# A helical minibinder against a Rhodococcus lipoprotein

The target, a predicted Rhodococcus lipoprotein with a conserved Yx(FWY)xxD motif: MKKRTLLAQTVGLGAALVLLSGCGSDTAAQDAQSNSPAPKASAAPASPTPSDAAPVAQLGATSTALGDVVTDAAGYTLYWFTQDTPTTSACVGQCATIWPPTLGAPKAADGTDLPGTLGTVTRPDGGAQQAVYDGRPLYRFAKDDAPGQTNGEGVKGQWHVALVTPAPTAPAAGQ

The starting binder, 64 residues long: YDEIVREARRYLRELRMTATDRAYAEYALRQLKQGMREGWDEEIMGIAYKPLRRSADKIAAAQQ

The site runs from the target's A53–V56 segment, across L103 and the R123/D125 pair, to a short helical stretch containing Q94, T97 and I98. On binder helix 2, A19, T20 and A23 meet the first segment, Y24 lies against target T102 and L103, and Y27 and R30 reach target D125. Binder Q31, the loop residue W40, and I44 and I47 of helix 3 gather around target G93–I98.

All structures and outcomes here are computed, with no experimental check. Each step makes one or two replacements in the parent, the best design up to that point.

## Around the target's G93–I98 stretch

Step 1. As long as Q31N is included, the binder is predicted to track the parent closely. Q31, on helix 2, hydrogen-bonds to target T97 and the backbone of G93, while the shorter asparagine only grazes target A96 and T97. Those bonds appear to add little, and Q31 stays.

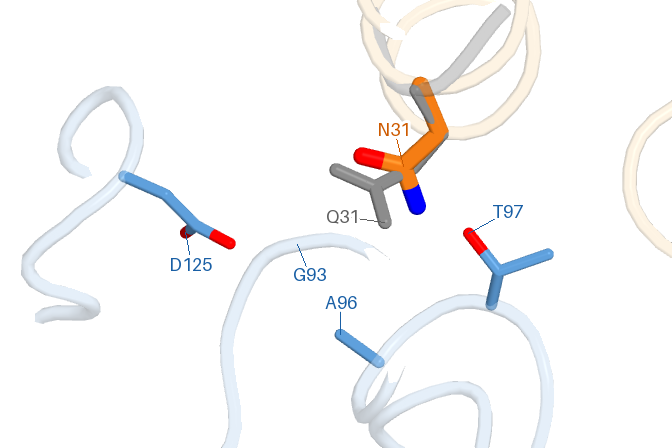
Q31N beside target G93, A96, T97 and D125, with the old side chain gray, the new one orange and target residues blue. The close-ups each come from a single predicted structure, whose polar contacts are dashed; a bond that most other predictions lack is treated as absent in the text.

Step 2. Consider E43W, on helix 3, which tends to leave predicted binding alone. The glutamate brushes target K143, whereas tryptophan rests against target I98. The binder also moves, and its Y27 loses target A96, which may cancel the new hydrophobic contact. The parent is unchanged.

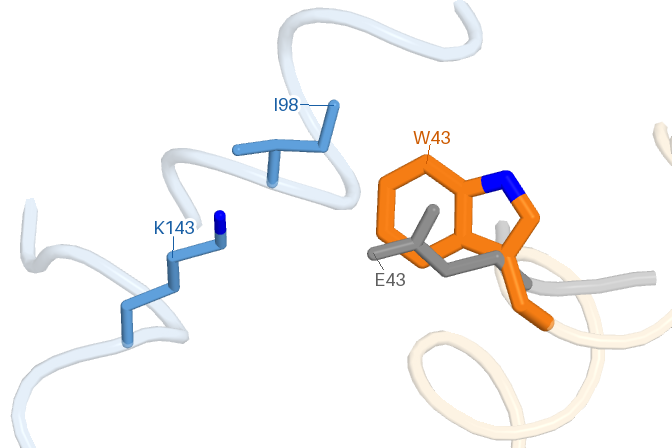
E43W with target I98 and K143.

Step 3. In silico, the Q34R variant's affinity is on par with the parent's. On helix 2, arginine lies against target G93, which glutamine only skims. As the binder resettles, its R30 trades packing against target D125 for G126, and its Y27 leaves target A96. This looks like an even exchange, and it is not kept.

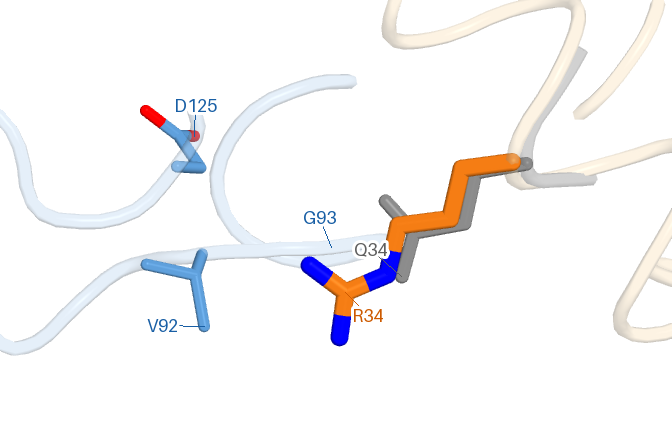
Q34R near target V92, G93 and D125.

Step 4. With A48Y included, the binder is expected to underperform the parent by a wide margin. A48, on helix 3, just reaches target T97, and with tyrosine there the binder has no reliable placement. The likely reason is that a large ring cannot fit where a methyl group already meets the target. Alanine stays.

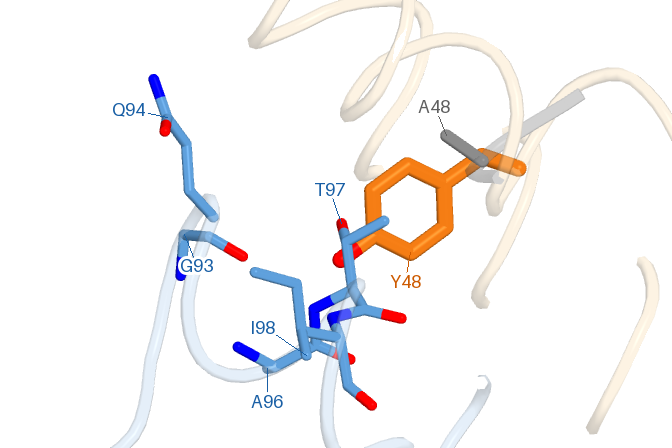
A48Y laid onto the parent's pose, beside target G93, Q94 and A96–I98.

Step 5. Consider W40H together with I44Q, a pair that sharply worsens predicted binding. In the parent, W40 covers target G93 and Q94, and I44 sits against target Q94, T97 and I98. The variant has no trustworthy bound arrangement. Both replacements make this patch more polar, plausibly weakening its hydrophobic packing, but their shares cannot be separated. Both are dropped.

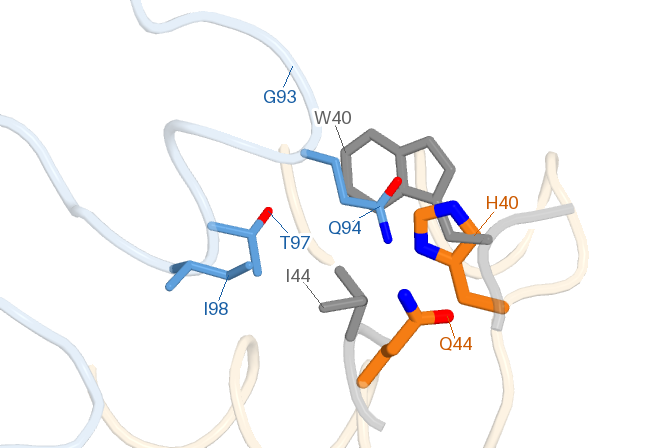
W40H and I44Q with target G93, Q94, T97 and I98.

## The helix 2 tyrosines and target P100–L103

Step 6. In silico, the Y24E variant's affinity matches the parent's. Y24 lies against target T102 and L103 and hydrogen-bonds to the L103 backbone, while glutamate keeps only a glancing contact with L103. Binder W40 gains target T97, which may compensate, or the tyrosine may matter less than its contacts suggest. Y24 is retained.

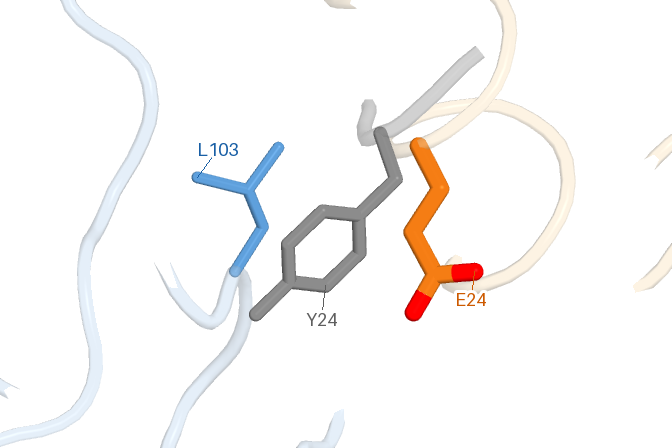
Y24E beside target L103, with the parent laid onto the variant's pose.

Step 7. As long as Y24R and Y27A are both included, the binder is predicted to fall far behind the parent. Y27 ordinarily nestles among target A96, P101, L103, R123 and D125, hydrogen-bonding to R123 and D125. With both tyrosines gone, the binder cannot be placed with confidence. Since position 24 tolerates glutamate, losing Y27 is the likelier cause, although a positive charge at 24 could also be costly. Neither replacement is kept.

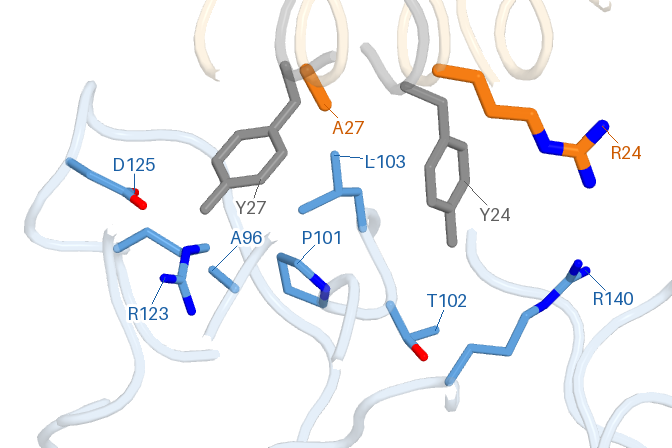
Y24R and Y27A laid onto the parent's pose, among target A96, P101–L103, R123, D125 and R140.

Step 8. Consider Y24W, which makes little difference to modelled binding. Tryptophan gives up the tyrosine's contacts with target T102 and L103, including the hydrogen bond, and settles against target P100 and P101. Aromatic rings pair well with proline, so one useful contact probably substitutes for another. The parent stands.

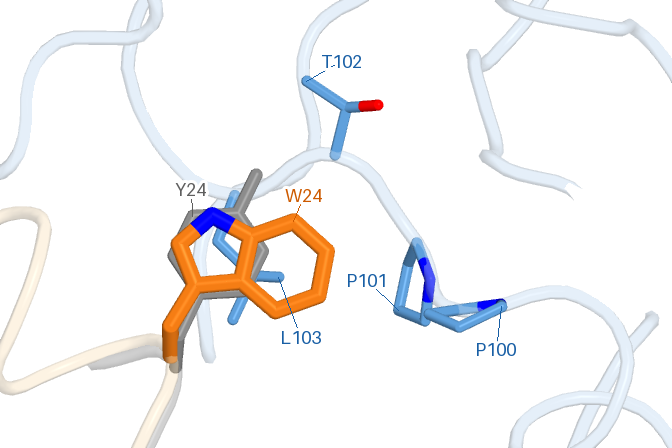
Y24W with target P100, P101, T102 and L103.

## Where helices 2 and 3 meet the target

Step 9. In silico, the I47L variant's affinity is level with the parent's. Moving the side chain's branch point transfers this helix 3 contact from target T97 to I98 and A142. Either aliphatic shape seems to suit the surface, and isoleucine stays.

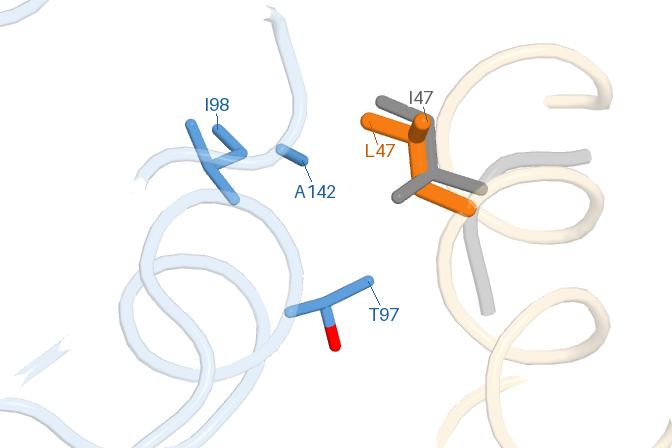
I47L with target T97, I98 and A142.

Step 10. With R30K included, the binder is expected to stay close to the parent. Lysine preserves the hydrogen bond to the backbone of target D125 but loses arginine's packing against that residue, and the binder shifts. A long, positive hydrogen-bond donor may be all this position needs. R30 remains.

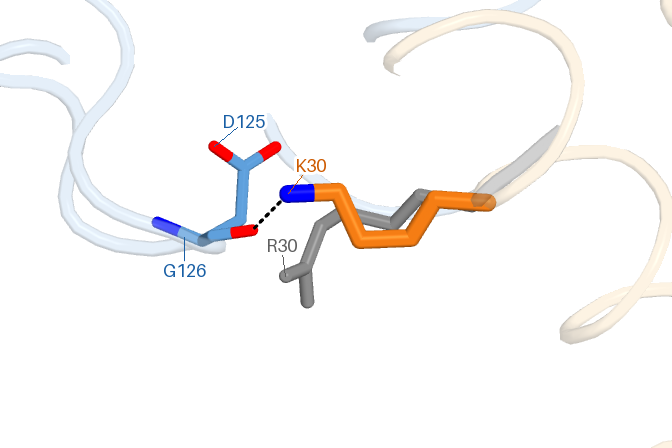
R30K beside target D125 and G126.

Step 11. Consider Q34I, which leaves predicted binding about where it is. Glutamine's faint contact with target G93 disappears, and isoleucine finds no lasting partner. Alongside step 3, this suggests that contact from position 34 counts for little. The replacement is not adopted.

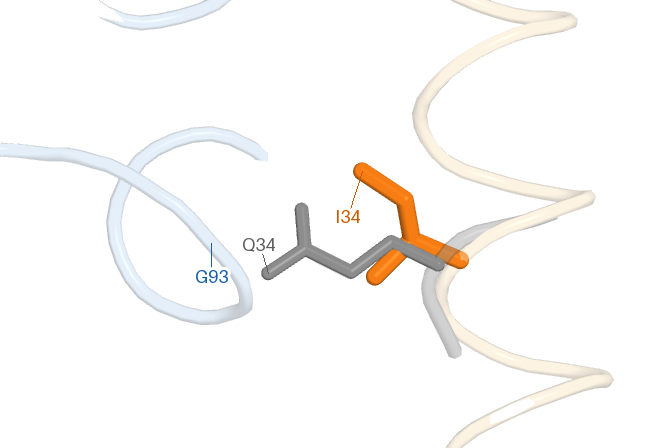
Q34I near target G93.

Step 12. In silico, the I44M variant's affinity is comparable to the parent's. The binder adjusts its position, but methionine meets the same target residues as isoleucine: Q94, T97 and I98. A flexible hydrophobic chain apparently serves as well as a branched one. I44 stays.

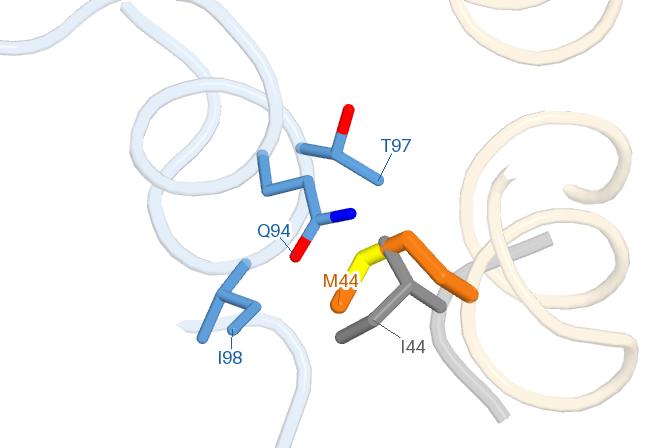
I44M with target Q94, T97 and I98.

Step 13. As long as Q31I is included, the binder is predicted to outbind the parent. Isoleucine gives up glutamine's hydrogen bonds for light contact with target G93, A96, T97 and D125. The binder shifts, its R30 gaining target G126 and its Y27 losing target A96. Asparagine also loses those bonds in step 1, without benefit, so the advantage may come from a nonpolar side chain that is easier to bury. The Q31I variant becomes the parent.

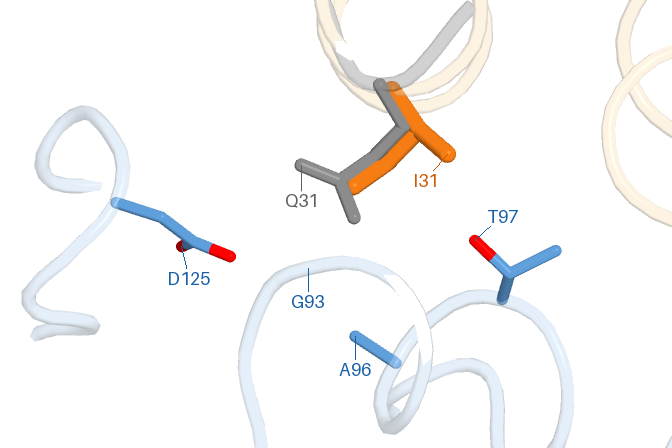
Q31I among target G93, A96, T97 and D125, with the earlier binder laid onto the new pose.

## The rim and neighbouring positions

Step 14. Consider R10K with A23L, which together worsen predicted binding. Position 10, on helix 1, has no stable target contact as either residue. On helix 2, leucine keeps alanine's contacts with target P55 and L103 and adds A128, while the binder is displaced. Extra bulk may be prying it from a close fit, though A23L is not tested alone. Both are discarded.

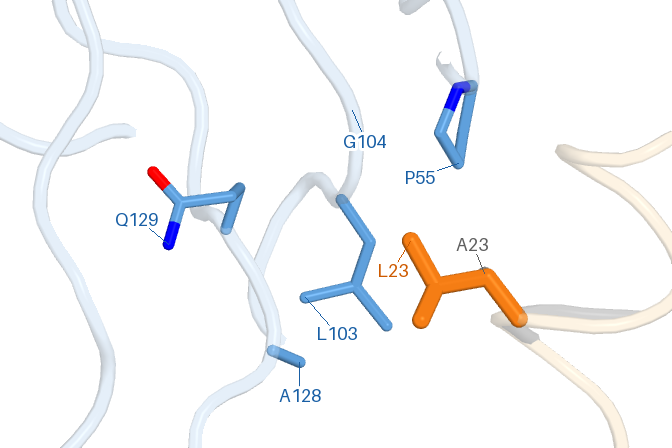
A23L with target P55, L103, G104, A128 and Q129.

Step 15. In silico, the R53Q variant's affinity declines relative to the parent's. Neither side chain at this helix 3 position holds a contact with the target, yet the binder moves. The contacts do not explain the loss, and R53 stays.

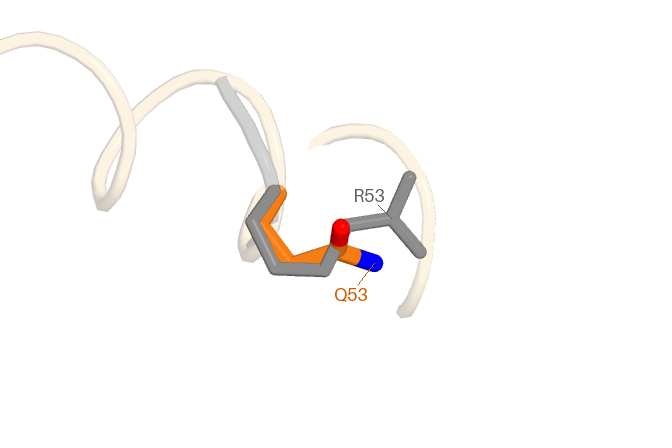
R53Q, with the parent laid onto the variant's pose and no target residue near enough to draw.

Step 16. With E7F and Q34M included, the binder is expected to do far worse than the parent. Position 7, on helix 1, makes no persistent target contact before or after, and methionine skims target G93 just as glutamine does. The binder shifts, and its R30 loses packing against target D125, which seems too little to explain the drop. The earlier tolerance at position 34 casts suspicion on E7F without isolating it. Neither is carried forward.

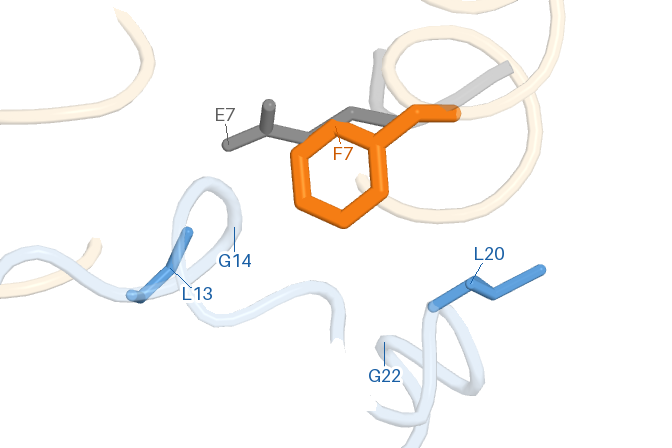
E7F with target L13, G14, L20 and G22, the parent laid onto the variant's pose.

Step 17. Consider P51F, which improves predicted binding. The proline, within helix 3, has no regular target partner, whereas phenylalanine reaches target P100. Binder I31 now sits firmly against target T97 and binder T20 against target P55, although binder Y24 loses target T102. The new ring-to-proline contact is a plausible cause, and removing a proline may also steady the helix. This variant is the new parent.

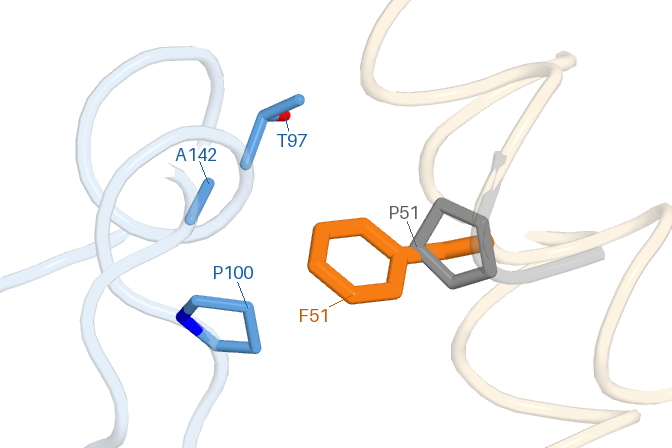
P51F with target T97, P100 and A142.

Step 18. In silico, the variant with R9E and A28Y improves on the parent's affinity. Position 9, on helix 1, stays out of steady contact as its charge reverses. On helix 2, tyrosine lightly touches target P100 where alanine has no partner, and binder F51 gains contact with target R140. Y28 may help enclose P100, but the glutamate could contribute through helix stability or overall charge, so the credit belongs to the pair. Both are kept.

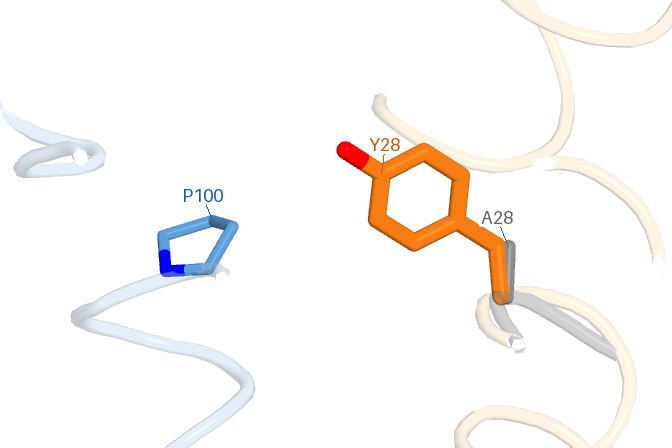
A28Y beside target P100.

## What the target asks of a binder

The best design carries R9E, A28Y, Q31I and P51F. It has a confidently modelled interface and is predicted to bind far better than the start.

Its sequence: YDEIVREAERYLRELRMTATDRAYAEYYLRILKQGMREGWDEEIMGIAYKFLRRSADKIAAAQQ

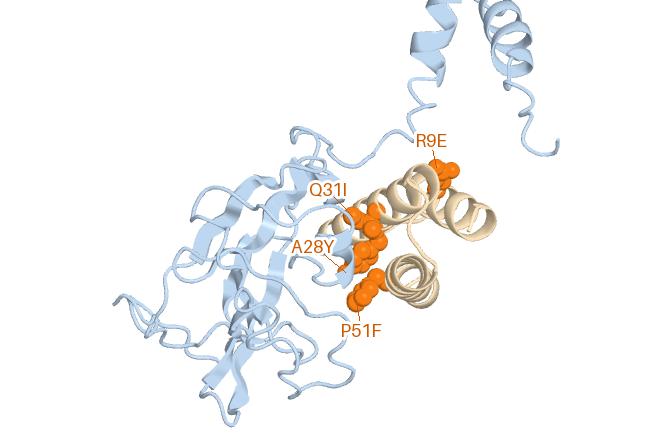
The final complex, with the target pale blue, the binder pale orange and the side chains that differ from the start as orange spheres.

The predictions favor hydrophobic cover for the target's G93–I98 stretch, supplied by binder I31, W40, I44 and I47. Isoleucine at 31 does better than either amide, and methionine at 44 or leucine at 47 is tolerated. They also favor an aromatic ring at 51, which in the final design lies against target P100, R140 and A142. Y28 sits beside P100 too, though its support comes only in combination with E9.

The main polar anchor appears to be binder Y27, whose ring lies against target P101 and L103 and which hydrogen-bonds to target R123 and D125. Arginine or lysine at binder position 30 bonds to the D125 backbone, and binder T20 to the backbone of target V56. Position 24 accepts tyrosine, tryptophan or glutamate, and single replacements at 34 and 43 change little. Binder R54 ends up close to target R140, a possible repulsion that no step tests directly.

The predictions argue against a large ring at 48 and, less certainly, extra bulk at 23. They also disfavor making 40 and 44 polar together, and the Y24R/Y27A pair. Positions without target contacts need care as well: R53Q alone lowers predicted binding, and the E7F/Q34M pair lowers it sharply.